Student: How does a nanobody grip a site that mixes greasy side chains with charged groups and loop backbone? The target is a TIR domain-containing protein from Pseudomonadota.

Target sequence: MARDIFVSYSQPDRDSAFALVQQLEARGLSAWIAPRDVSPAADWAAEIIDAIAGAKLMLLVFSGNSNDSDQVRREVERAVHKRLRILPFRIEDVLPSKSLEYFLSAQHWMDAFPPPLQPHIDRLCEHLEAVLGEHAAQPPPTEHRASLAAAPMHPPGAVDAVRLRRLETELARCIGPVAGHLVRGAARGGGDLHAIALRLAPEIDGEPERRNFLEACRQIDQGP

Starting nanobody, numbered sequentially along the chain: EVQLVESGGGLVQPGGSLRLSCAASGRTDGVLRMGWYRQAPGKGRELVAGIIVINDRTGYADSVKGRFTISRDNAKNTLYLQMNSLRPEDTAVYYCAFKGENPDKKDDPYLMYWGQGTLVTVSS

Tutor: It must cover nonpolar surface without leaving buried polar groups unpartnered. Every structure and outcome here is computed, and none is measured.

Student: Does mutating the binder's arginine 33 to glycine and glycine 59 to leucine damage the interface?

Tutor: Yes, predicted binding suffers badly. Arg33 in CDR1 hydrogen-bonds to the backbone of target Ala42 and lies against target Trp44, while Gly59 in CDR2 grazes target Pro40 and Ala41. The variant has no reliable pose, and either mutation could be responsible.

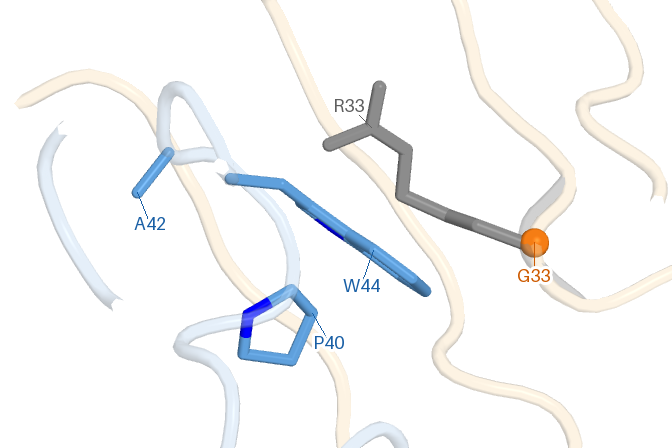
Arginine 33 to glycine, overlaid on the parent's pose near target Pro40, Ala42 and Trp44, with the old side chain gray, the new orange and the target blue. Each close-up shows one of several predicted models, with close polar atoms joined by dashes; a bond that most other predictions lack is treated as absent in the text.

Student: Do lysine 99 to leucine and aspartate 107 to serine, both in CDR3, improve recognition?

Tutor: Yes, predicted recognition improves, and this design becomes the parent sequence. Leucine rests on target Trp44 as lysine does, and serine, like aspartate, brushes target Asp70. Removing a charge beside the ring might help, as might easing repulsion from Asp70, but the two effects can't be separated.

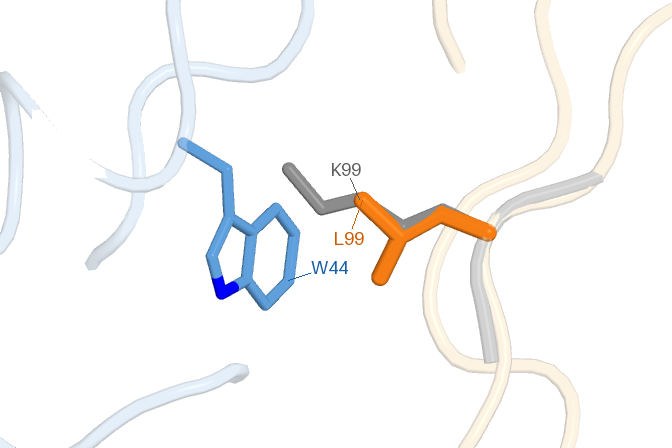
Lysine 99 to leucine beside target Trp44, with the old binder overlaid on the new pose.

Student: Does glutamate 101 to tryptophan reduce affinity?

Tutor: No, it raises predicted affinity and is carried forward. This CDR3 glutamate touches target Gln11, whereas tryptophan covers both Gln11 and Pro12, and binder Leu32 also gains contact with Gln11. The broad ring plausibly suits proline's nonpolar face.

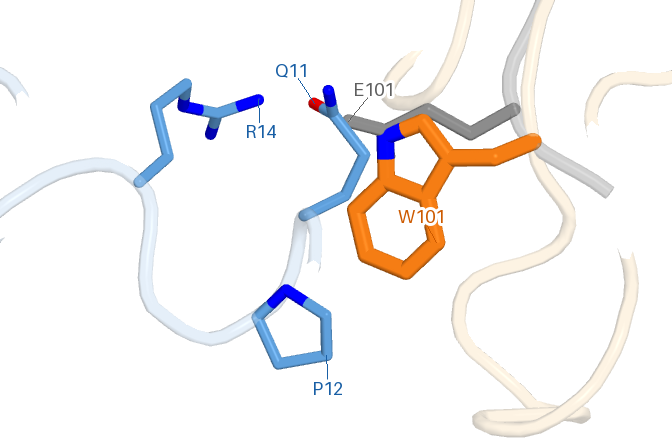
Glutamate 101 to tryptophan near target Gln11, Pro12 and Arg14.

Student: Is isoleucine 54 to leucine, in CDR2, damaging?

Tutor: No, binding likely holds, and the parent sequence stays. Leucine keeps the contacts with target Phe18 and Pro35 and adds Arg36, but binder Asn55 loses its hydrogen bond to the Arg36 backbone. The changes may offset each other.

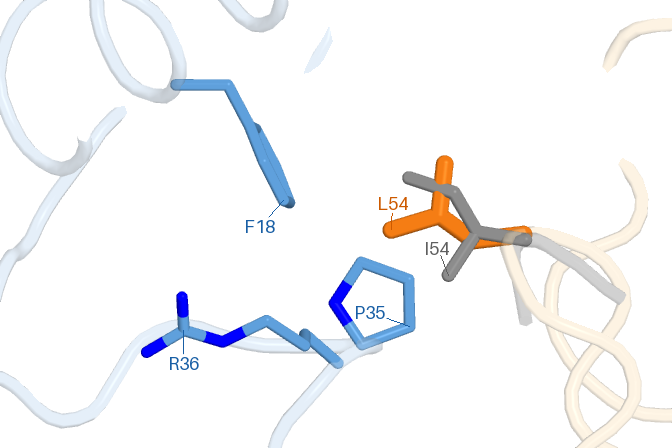
Isoleucine 54 to leucine near target Phe18, Pro35 and Arg36.

Student: Does glycine 59 to alanine improve recognition?

Tutor: No, predicted recognition worsens sharply. Alanine presses on target Pro40 and Ala41, which glycine only skims, and binder Tyr110 trades target Trp44 for Gln11. I infer that even a methyl group crowds this spot and shifts the binder, which would also fit the earlier design with leucine here.

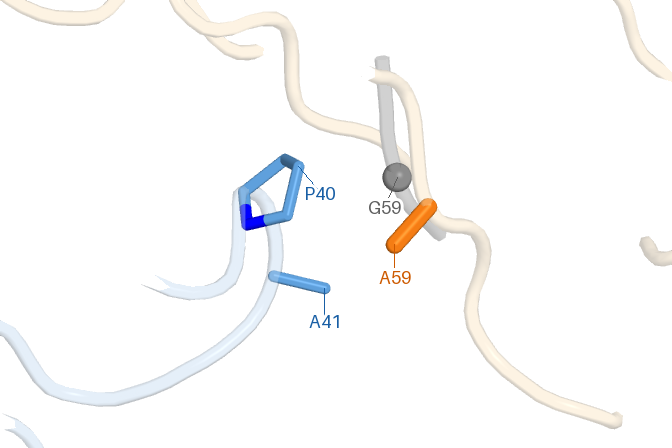
Glycine 59 to alanine beside target Pro40 and Ala41.

Student: Do serine 107 to alanine and tyrosine 110 to valine reduce affinity?

Tutor: Yes, they reduce predicted affinity. Position 107 only brushes the target around Asp70 in either form. Tyr110 in CDR3 lies against target Trp44 and Gln71, while the shorter valine makes no lasting contact. Losing the ring is a plausible cause, though this design doesn't isolate it.

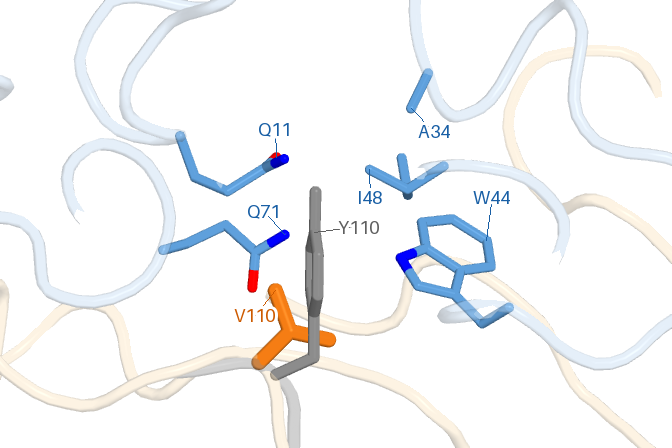
Tyrosine 110 to valine near target Gln11, Ala34, Trp44, Ile48 and Gln71.

Student: Does proline 109 to serine harm the interface?

Tutor: No, it likely benefits binding, and it joins the parent sequence. Proline hardly reaches target Arg74, but serine hydrogen-bonds to it. Neighbouring binder Asp108 also gains hydrogen bonds to target Ser10, Ser69 and the Gln11 backbone. Removing proline's constraint may let CDR3 settle against these polar partners.

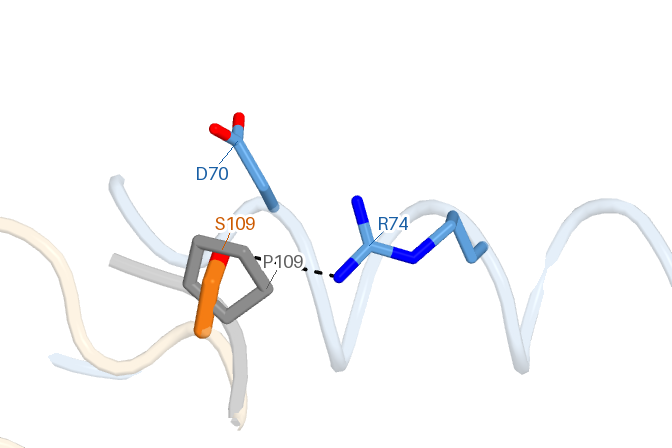
Proline 109 to serine near target Asp70 and Arg74.

Student: Does leucine 99 to isoleucine improve recognition?

Tutor: No, predicted recognition is about the same, so leucine stays. Both sit against target Trp44, suggesting that either aliphatic shape serves. Binder Ile52 loses its Trp44 contact and Asn55 its bond to the target Arg36 backbone, at no evident cost.

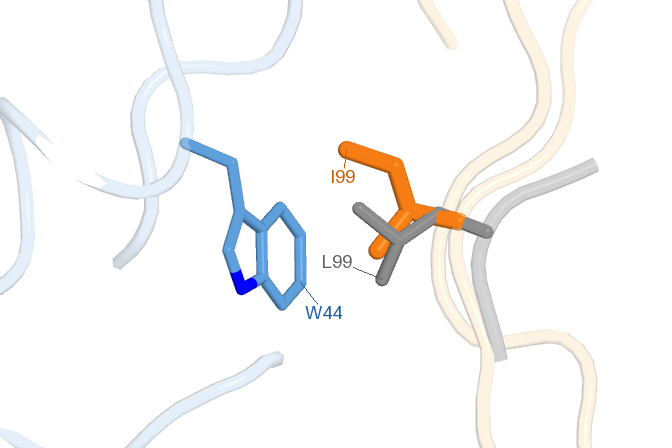
Leucine 99 to isoleucine beside target Trp44.

Student: Does proline 103 to tyrosine lower affinity?

Tutor: Yes, predicted affinity falls. Neither residue holds a contact with the target, so the effect seems indirect, perhaps through the shape of CDR3. Binder Trp101 swaps target Pro12 for Gln71, Ser109 loses its bond to target Arg74, and Ile52 slips off target Trp44.

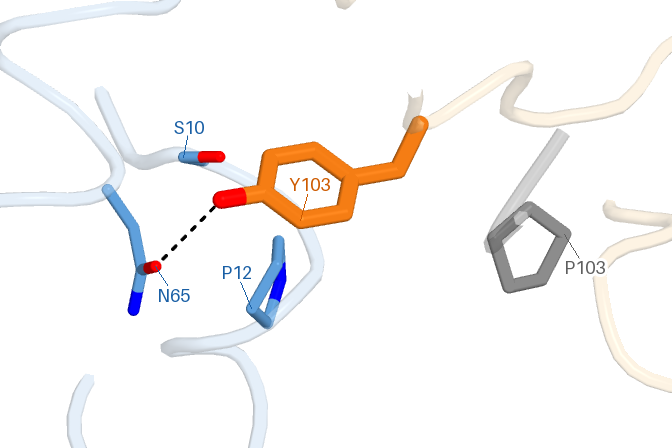
Proline 103 to tyrosine near target Ser10, Pro12 and Asn65, with the old binder overlaid on the new pose.

Student: Do glycine 59 to leucine and serine 109 to glycine damage the interface?

Tutor: Yes, binding likely suffers severely, and no dependable pose emerges. Gly109 lacks the hydroxyl that bonds to target Arg74, and Leu59 adds bulk by target Pro40 and Ala41. Since alanine alone is so costly at 59, I suspect crowding, but both mutations may contribute.

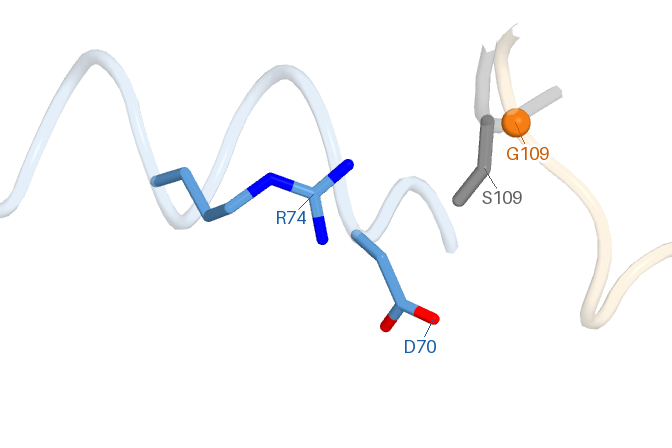
Serine 109 to glycine, overlaid on the parent's pose near target Asp70 and Arg74.

Student: Do glycine 50 to isoleucine and serine 109 to leucine improve recognition?

Tutor: No, predicted recognition is far worse, with no trustworthy pose. Gly50 in CDR2 also skims target Pro40 and Ala41, so isoleucine may not fit, and leucine's side chain cannot hydrogen-bond to target Arg74. The blame can't be divided.

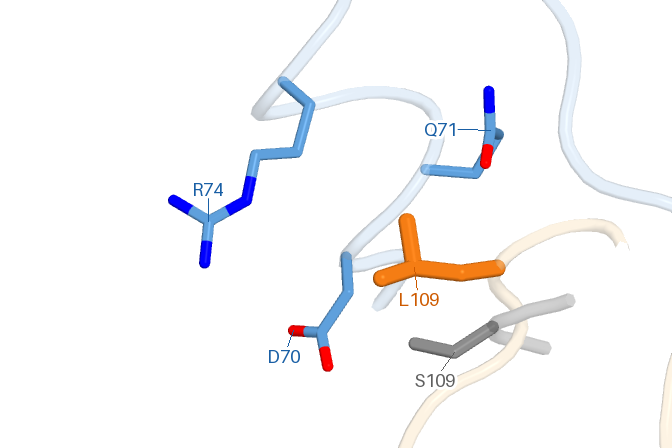
Serine 109 to leucine near target Asp70, Gln71 and Arg74.

Student: With Ser109 now in the parent sequence, does isoleucine 54 to leucine reduce affinity?

Tutor: No, it leaves predicted affinity about as is, and isoleucine stays. Both residues contact target Phe18, Pro35 and Arg36, so this patch seems to accept either. Binder Asn55 again loses its backbone bond, and Leu32 loses contact with target Gln11.

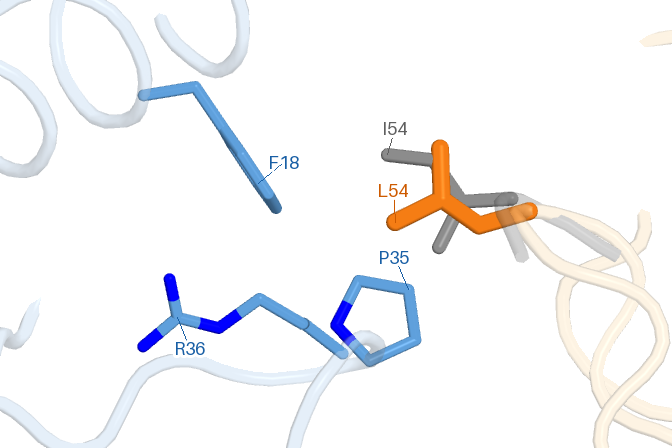
Isoleucine 54 to leucine beside target Phe18, Pro35 and Arg36.

Student: Do isoleucine 52 to tyrosine and arginine 57 to glutamate, in CDR2, hurt the interface?

Tutor: Yes, predicted binding suffers greatly, and the pose becomes uncertain. Ile52 nestles among target Pro35, Pro40 and Trp44, where tyrosine may be too large. Arg57 lies on Pro40 and hydrogen-bonds to the backbone of target Arg36 and Val38, whose carbonyls need a donor that glutamate lacks. Either mutation could explain it.

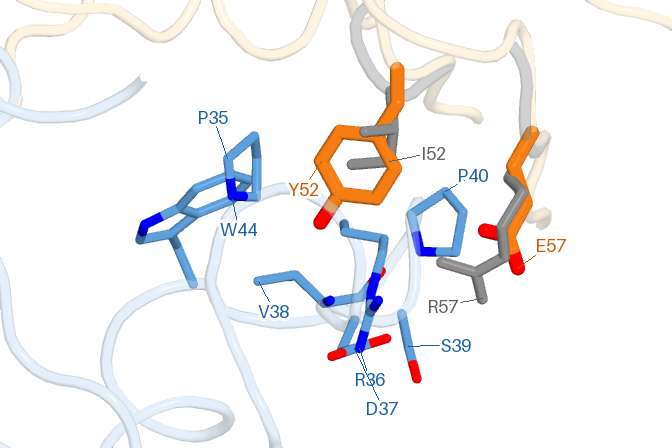
Isoleucine 52 to tyrosine and arginine 57 to glutamate, overlaid on the parent's pose near target Pro35 through Pro40 and Trp44.

Student: Does methionine 112 to glutamine improve recognition?

Tutor: No, predicted recognition is essentially unaffected, and the mutation isn't kept. Neither side chain at this CDR3 position steadily touches the target, which probably explains the tolerance.

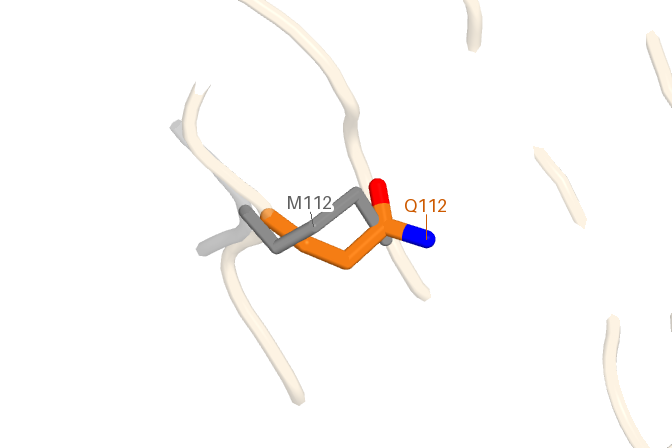
Methionine 112 to glutamine, with no target residue close enough to draw.

Student: Does threonine 58 to tryptophan reduce affinity?

Tutor: No, predicted affinity barely moves, so threonine stays. Both only graze target Pro40, suggesting that this CDR2 side chain points away from the interface.

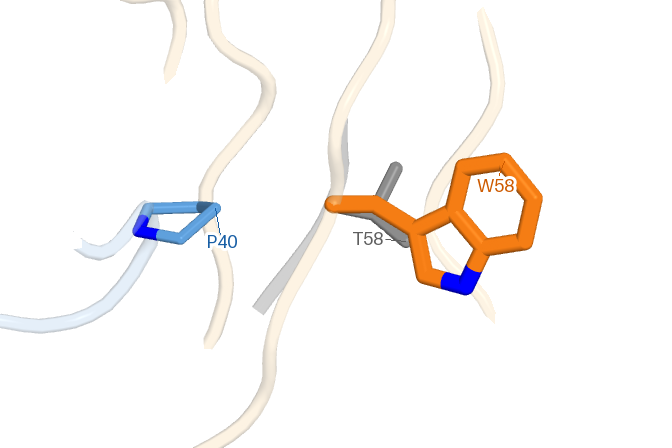
Threonine 58 to tryptophan near target Pro40.

Student: Which design is best overall?

Tutor: The one carrying Leu99, Trp101, Ser107 and Ser109. It is predicted to bind far better than the start, with a confidently modelled interface.

Final sequence: EVQLVESGGGLVQPGGSLRLSCAASGRTDGVLRMGWYRQAPGKGRELVAGIIVINDRTGYADSVKGRFTISRDNAKNTLYLQMNSLRPEDTAVYYCAFLGWNPDKKSDSYLMYWGQGTLVTVSS

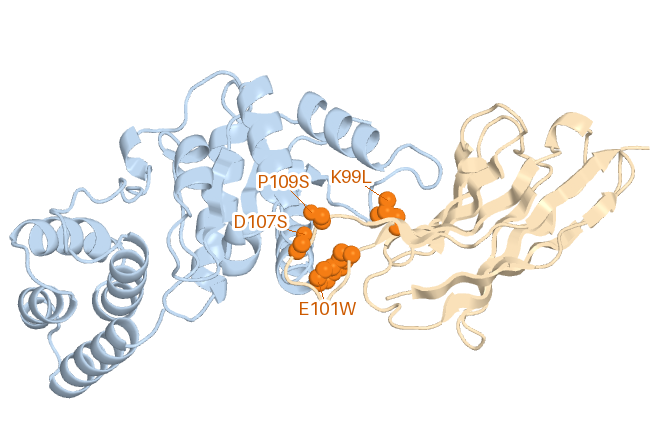
The final complex, with the target pale blue, the binder pale orange and side chains that differ from the start as orange spheres.

Student: So what does this target want from a binder?

Tutor: The predictions favor largely nonpolar cover for target Trp44, from binder Leu32, Ile52, Tyr110 and leucine or isoleucine at 99. They favor a broad aromatic at 101 over target Gln11 and Pro12, and an aliphatic residue at 54 by target Phe18.

Polar groups need partners. Binder Arg33 and Arg57 donate hydrogen bonds to the target's loop backbone, though neither is mutated alone. Serine at 109 meets target Arg74, with binder Asp108 bonding to target Ser10, Gln11 and Ser69.

The predictions argue against adding a side chain at Gly59 and, less certainly, against bulk at 50 or 52 or shrinking Tyr110. They also favor keeping Pro103 over tyrosine, even though it makes no steady contact with the target.